The target was UPF0237 protein E7000_07055, a bacterial protein or possibly one domain of it.

Target sequence: MRCVLSVLGKDITGIVARVATTLAESGANIVDIRQSLLGEIFSMTMIVDLDEATAGFNEVQERLDGDAEALGVQIKLQREDLFLSMYKI

Starting minibinder: NKKEKMKAIYSLIESRIIKIIKSKDGKSEESLDKIFKLLFLLTTAERNEDKFAGKSEEDVEKIIDRILQ

Predicted structure:
């Protein structure tokens, strides 16, 4: 299941390592990583493939929510197919 | 040319993200949701440049408007 993972924060120190570890422990594959500065806010976006046999979307989202709280950033996991369909992209 | 077209599309999406970030309710749950959706659109455009280069800026604006609705 392909998802997009996005992170927003004033400081994203250590977030790549933390999120990549969580994804690896969940059996997910990282397809692409991008970072940018949007105004004064740092963003990171990953394309990830989830292995639902290892960890489903809700389980991965819960783990990422824990990472977000621990590091003081905002993290959003979105299913690619639902997003494209919803907004007719 | 395609490179300049894609640069315009990226700037359009990024400017809308920055506008929300700078708004007085830019840290609200609703604004964060919109920012994340526009980040997803930006990522989608970067990964599908051939498809997006065929879209007009007006078409991209319509997609943005659907996201921000």
């Amino acid at each position: 299941m392909r998802c997009v993972l996005s992170v927003l924060g004033k400081d994203i120190t250590g977030i790549v390592a933390r999120v990549a570890t969580t994804l690896a422990e969940s059996g997910a594959n990282i397809v692409d990583i991008r970072q940018s500065l949007l105004g004064e806010i740092f963003s990171m976006t990953m394309i990830v493939d989830l292995d639902e046999a290892t960890a489903g979307f809700n389980e991965v989202q819960e783990r990422l929510d824990g990472d977000a709280e621990a590091l003081g950033v905002q993290i959003k996991l979105q299913r690619e197919d639902l997003f494209l369909s919803m907004y007719k992209i | 040319n395609k490179k300049e077209k894609m640069k315009a599309i990226y700037s359009l999406i990024e400017s809308r993200i920055i506008k929300i970030i700078k708004s007085k309710d830019g840290k609200s749950e609703e604004s964060l949701d919109k920012i994340f959706k526009l980040l997803f659109l930006l990522t989608t455009a970067e990964r599908n440049e051939d498809k997006f280069a065929g879209k007009s800026e007006e078409d991209v604006e319509k997609i943005i408007d659907r996201i921000l609705q």

All structures and binding effects described here are model predictions, not experimental findings.

L39H+R47K+R66W, compared with the starting design, was predicted to reduce affinity. On the binder's second helix, H39 traded leucine's packing on target L8 for hydrogen bonds to S6 and S43, while K47 formed a salt bridge with target D32. In the fourth helix, W66 lost arginine's hydrogen bonds to the backbone of target Y87 and K88. The new polar contacts apparently did not repay these losses, and the starting design remained the baseline.

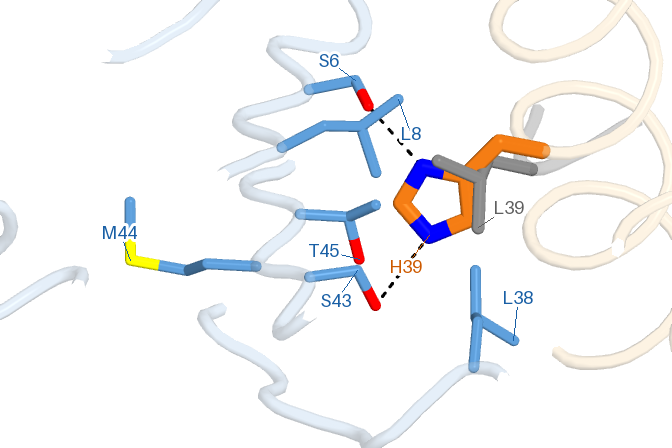
L39H near target S6, L8, S43 and T45, with the old side chain gray, the new one orange and target residues blue. The close-ups each come from a single predicted structure, whose polar contacts are dashed; the description keeps to bonds found in a majority of the models.

For predicted binding, L32I+I63P was about neutral. Binder I32 let go of target Q74 and only brushed L8, while P63 rested on target I89 as isoleucine had. Keeping that nonpolar contact may explain why a proline was tolerated in the fourth helix. Neither swap was kept.

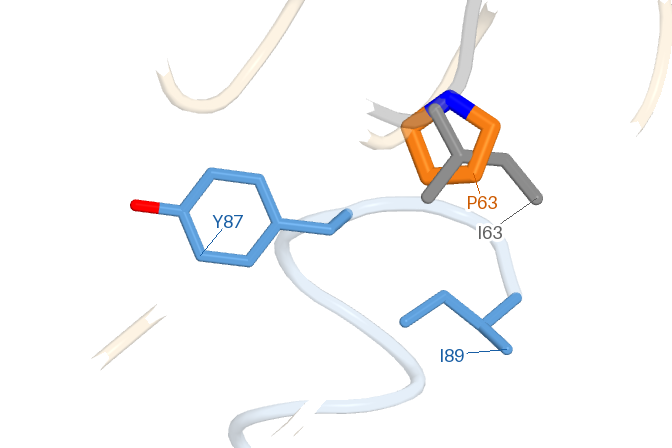
I63P beside target Y87 and I89.

Modelled engagement of the target by the Y10E+K37L+R47Q+R66K variant persisted essentially unchanged. Binder position 10 made no stable contact either way, and L37 kept target F83 but lost Y87. Q47 replaced a positive charge near target R2 with a hydrogen bond to D32, and K66 moved its backbone hydrogen bonding to target M86. Gains and losses may have cancelled, and the baseline stood.

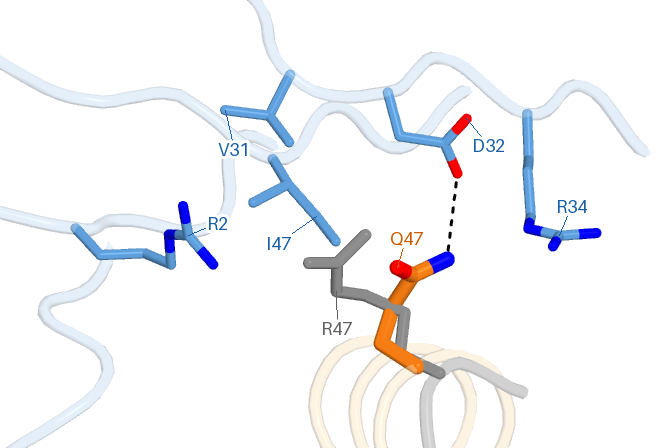
R47Q among target R2, D32, R34 and I47.

E14Y+L32Q+K37T+L39T made for a worse predicted binder. Binder Y14 gained packing on target L38 and Q32 hydrogen-bonded to target Q74, but T37 lost the hydrogen bond to target Y87. The short, polar T39 no longer reached target L8, making this another unfavorable variant without that leucine contact.

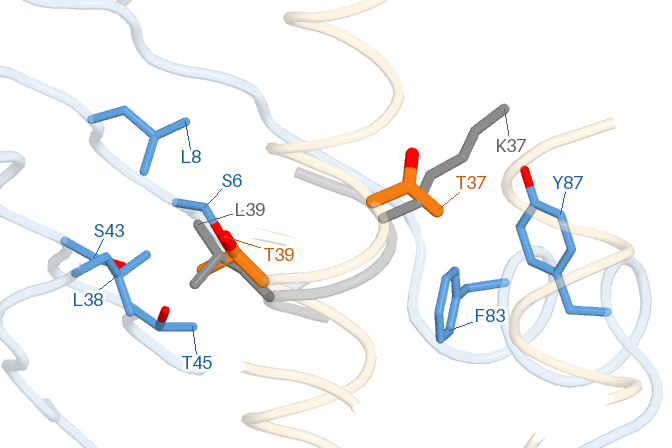
L39T and K37T with target L8, L38, S43, F83 and Y87.

Following L32I+F40A+T44M+K55Y, the target was expected to be bound better than by the baseline. Binder F40 had covered target V4, Q78, E80 and F83, whereas A40 touched only F83. One helical turn along, M44 reached V4, E80, F83 and L84, where threonine had made almost no contact. Alanine plausibly made room for the flexible methionine to fill this largely nonpolar patch, though neither swap was tested alone. Binder I32 still met target Q74, Y55 grazed the target's C-terminus, and F36 gained a backbone hydrogen bond to target Q78. This variant became the baseline.

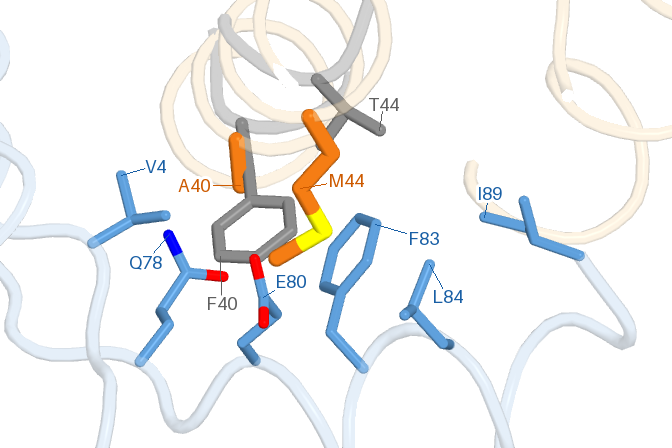
F40A and T44M against target V4, E80, F83 and L84.

I18Y+D33E+L41W+E46D was predicted to reduce affinity sharply relative to the new baseline. Locally the swaps looked harmless: Y18 lay on target G39, E33 paired with target K76, W41 added target Y87, and D46 kept the salt bridge to target R34. However, binder K51 lost its hydrogen bond to target I89, and F52 its packing there. The bulky tryptophan may have displaced the target's tail.

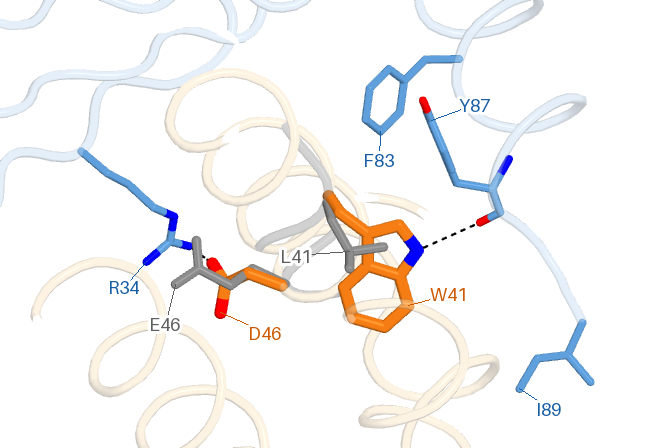
L41W and E46D with target R34, F83, Y87 and I89.

For computed binding, F36Y+K37E+A40L+M44E was strongly detrimental. Binder Y36 lost target V7 and I75 and the backbone hydrogen bond to Q78, although E37 hydrogen-bonded to that glutamine. L40 put bulk back against target V4. E44 gave up V4 and brought a negative charge beside target E80 and the nonpolar F83 and L84, a likely contributor to the drop.

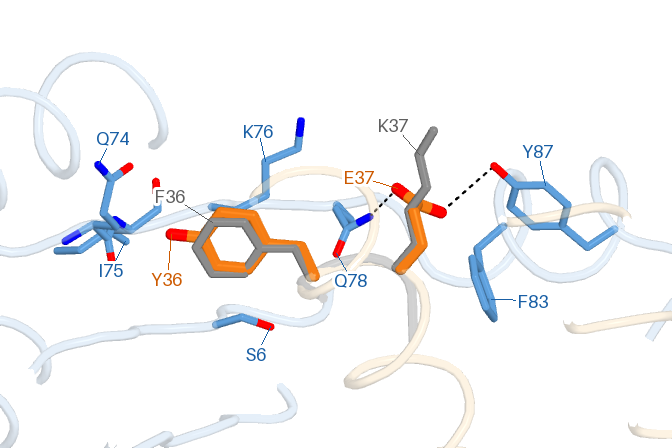
F36Y and K37E near target S6, Q74, K76, Q78, F83 and Y87.

Predicted engagement by the L39R+L41I variant waned greatly. Binder L39 had packed on target L8, S43 and T45, whereas R39 offered only a hydrogen bond to S43. I41 kept target F83 and added I89, so suspicion fell mainly on placing a charged group where leucine had fitted against the target's strands.

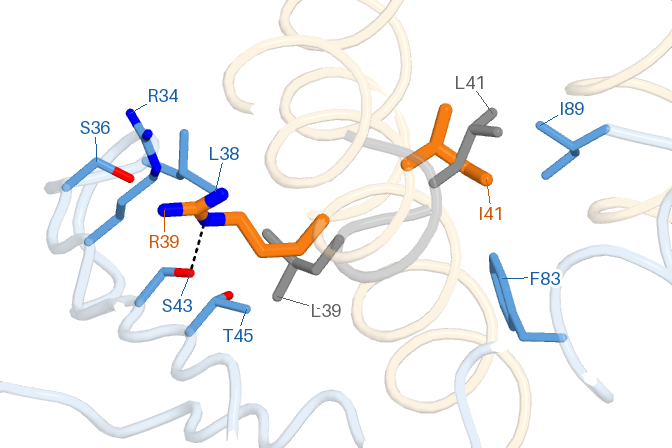
L39R and L41I with target S43, T45, F83 and I89.

I17V+I32L+F36N+N48I made for a far worse modelled binder. In the first helix, V17 nearly lost target L38, while binder L32 and I48 added packing on target L8 and L84, respectively. N36 hydrogen-bonded to target S6 and Q74 but covered less of the strands than phenylalanine, and binder L39 slipped off L8. Polar bonds seemed a poor substitute for the broad aromatic ring.

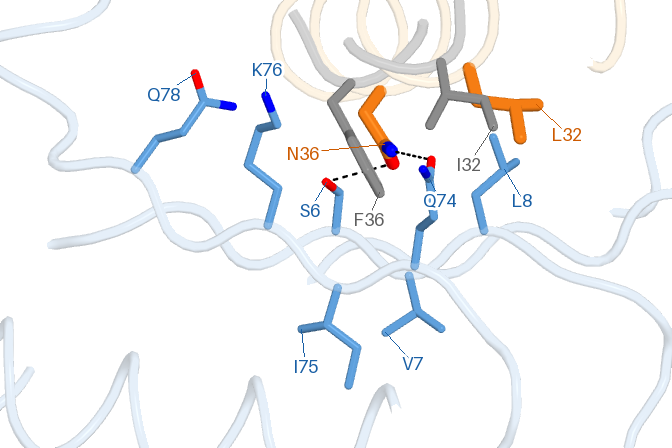
F36N and I32L beside target S6, L8, Q74, I75 and K76.

With N48Y+R66K, the target was predicted to be bound better than by the baseline. In the loop after the binder's second helix, asparagine had hardly reached target E80, but Y48 both packed against it and hydrogen-bonded to it. K66 bonded to the backbone of target M86 and lay on Y87, albeit near the like-charged K88. Because R66K had also appeared in a neutral variant, tyrosine was the likelier source of the gain. Both swaps entered the baseline.

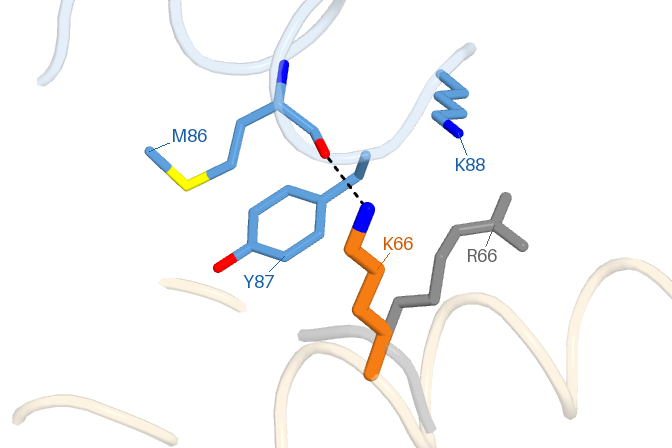
R66K beside target M86, Y87 and K88.

F36M+K37Y+A40L+L41A was expected to reduce affinity substantially. Binder M36 retained phenylalanine's packing partners but not the backbone hydrogen bond to target Q78. Y37 made little contact, and A41 still touched target F83. L40 again extended to target V4 and Q78, where it may have competed with binder M44 for space.

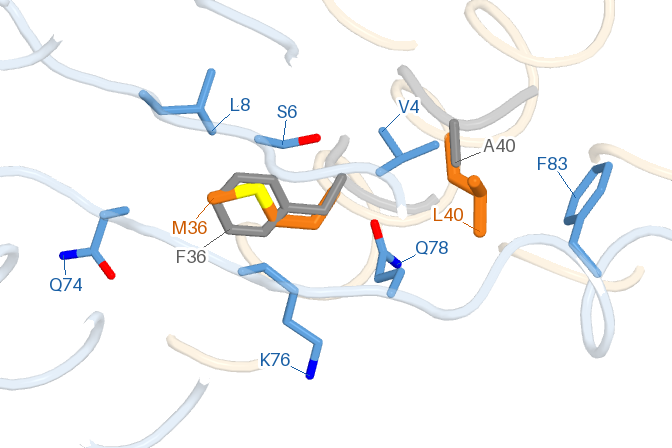
F36M and A40L over target V4, S6, L8, Q78 and F83.

For predicted binding, L39K+L41M+Y55Q was highly detrimental. Binder M41 and Q55 largely reproduced the old contacts. K39 still packed on target L8 and hydrogen-bonded to S43 and T45, but its charge had no acidic partner. Together with the histidine, threonine and arginine variants, this suggested that the site preferred a wholly nonpolar side chain.

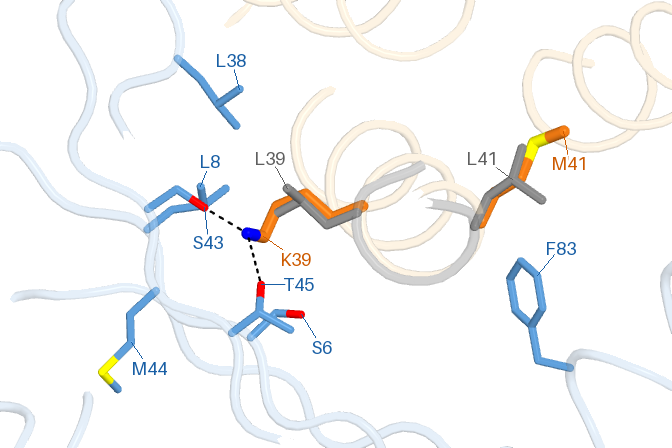
L39K and L41M with target L8, S43, T45 and F83.

Computed engagement by the I17L+Y48D variant waned. Binder L17 lost target L38, and its neighbors I18 and I21 also shed contacts. D48 gave up tyrosine's hold on target E80, as might be expected of a short acid facing another acid. Either loss could have accounted for the decline.

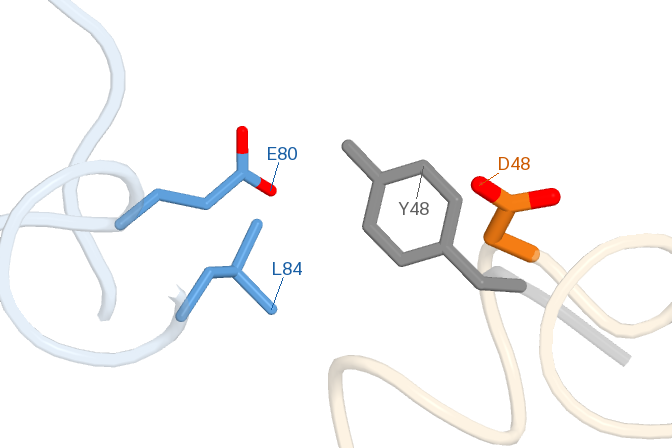
Y48D near target E80 and L84.

I17V+F52W made for a worse predicted binder. V17 still packed on target L38, and W52, in the binder's third helix, still packed on target I89. Binder K51 lost its packing on I89, but the contacts offered no clear explanation.

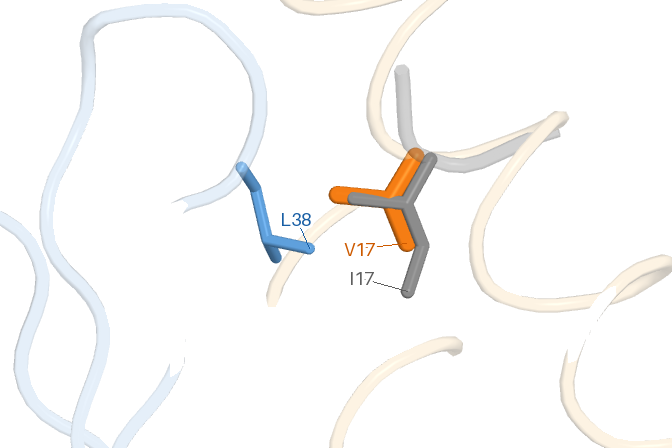
I17V beside target L38.

Following Y48N+K51D+I63Y+I67T, the target was expected to be bound far worse than by the baseline. Binder N48 released target E80, D51 and T67 made no stable contacts, and Y63 shifted from target I89 to Y87. Binder F52 also left I89, and K66 lost its bond to target M86. Much of the grip on the target's C-terminal end was gone, probably explaining the size of the drop.

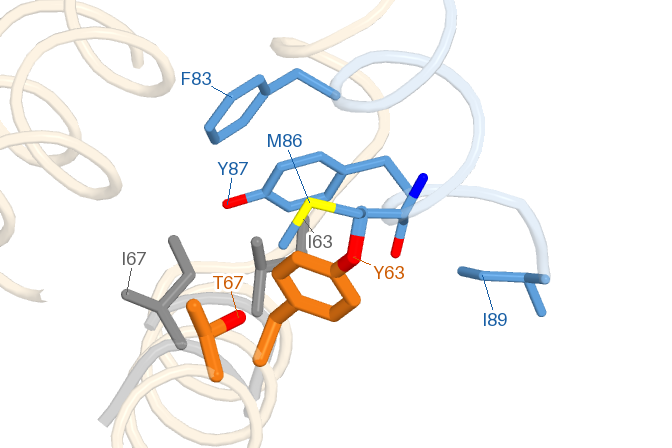
I63Y and I67T near target F83, M86, Y87 and I89.

K37W+Y48N was predicted to reduce affinity markedly. Binder W37 spread over target K76, Q78, F83 and Y87, far more than lysine had touched. Yet N48 lost target E80, and binder F36 lost its backbone hydrogen bond to Q78. The extra aromatic surface did not compensate and may have disturbed the seating of the helix.

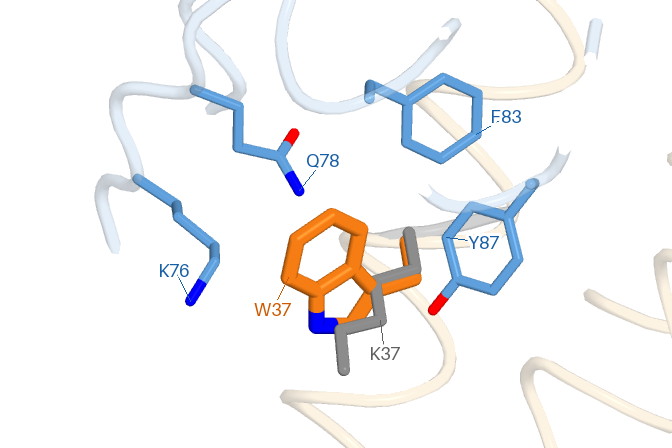
K37W against target K76, Q78, F83 and Y87.

For modelled binding, A8K+E46R+R47H was beneficial. Binder K8 made no stable target contact. H47 kept the packing on target I47 while removing arginine's positive charge from beside R2, and binder A40 and M44 both gained contact with target V4. Relief of repulsion may have let the helix settle closer. R46 turned a salt bridge with target R34 into a like-charge pairing, so that bridge was evidently dispensable here. All three swaps were carried forward.

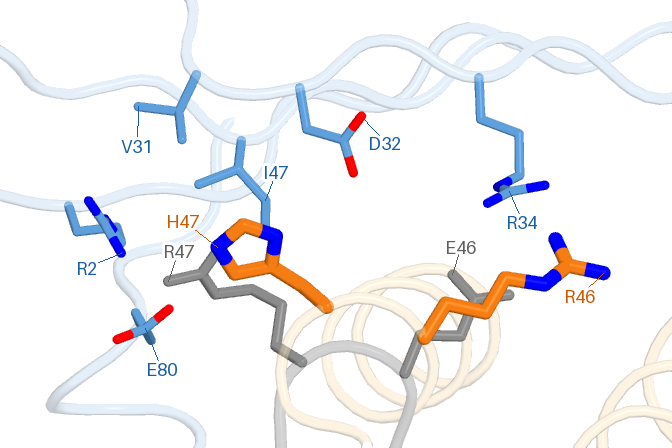
R47H and E46R among target R2, D32, R34 and I47.

Predicted engagement by the F36M+R46Y+Y48R variant weakened. Binder M36 kept all of phenylalanine's partners, and Y46 packed on target R34 without the repulsion. R48 formed a salt bridge with target E80 but lost tyrosine's packing there and the hydrogen bond it had by then gained to target R2. Losing the ring at 36 or 48 may have cost more than the improved charges returned.

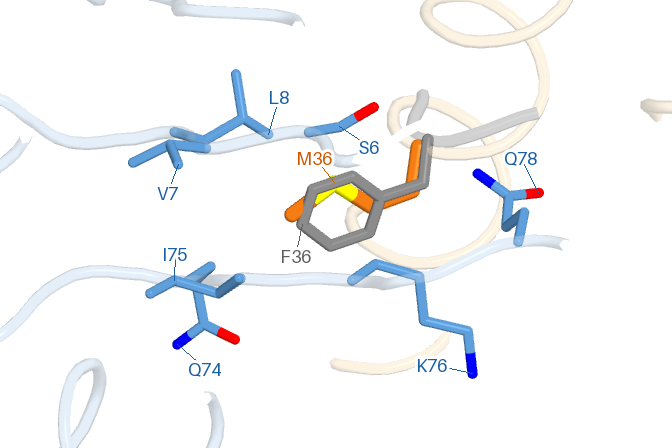
F36M over target S6, L8, Q74, I75 and K76.

K37L+Y48H+F52W+I67V made for a worse computed binder. Binder L37 and V67 both packed on target F83 and Y87, and W52 stayed on target I89, but lysine's hydrogen bond to Y87 disappeared. The smaller H48 kept a hydrogen bond to target E80 while losing the packing and the link to R2, again pointing to tyrosine as the better fit. The baseline was retained.

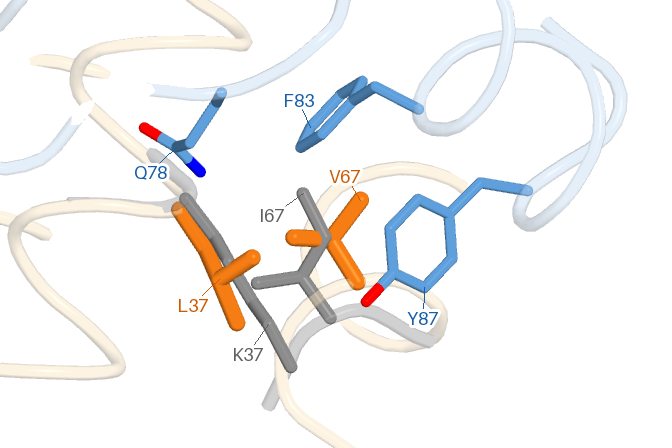
K37L and I67V near target Q78, F83 and Y87.

The best design overall was therefore the A8K+E46R+R47H variant, which also carried L32I+F40A+T44M+K55Y and N48Y+R66K. It was predicted to bind far better than the starting design, with a confidently modelled interface.

Final sequence: NKKEKMKKIYSLIESRIIKIIKSKDGKSEESIDKIFKLLALLTMARHYEDKFAGYSEEDVEKIIDKILQ

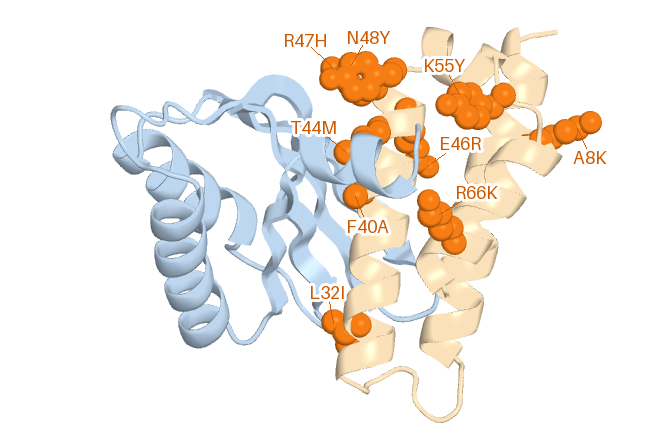
The final complex, with the target pale blue, the binder pale orange and side chains that differ from the start as orange spheres.

The predictions favored a binder whose second helix laid mostly nonpolar side chains across the target's strands. That meant phenylalanine at 36 over target S6, L8 and Q74 to K76, and leucine at 39 against target L8, S43 and T45. It also meant a small residue at 40 paired with methionine at 44 on target V4, F83 and L84. Beyond these, they favored histidine rather than arginine at 47 near target R2, and tyrosine at 48 to reach R2 and E80. At the edges, binder I17, I18 and I21 covered target L38, while K51, F52, I63, K66 and I67 held the tail from target M86 to I89.

The models disfavored variants with polar or charged residues at binder position 39, acids at 44 or 48, leucine at 40 alongside a long residue at 44, large aromatics at 37 or 41, or any tested replacement of F36 or Y48. Since swaps always came in groups, these preferences remained inferences, but added hydrogen bonds and salt bridges repeatedly failed to rescue predicted binding when well-fitted packing was lost.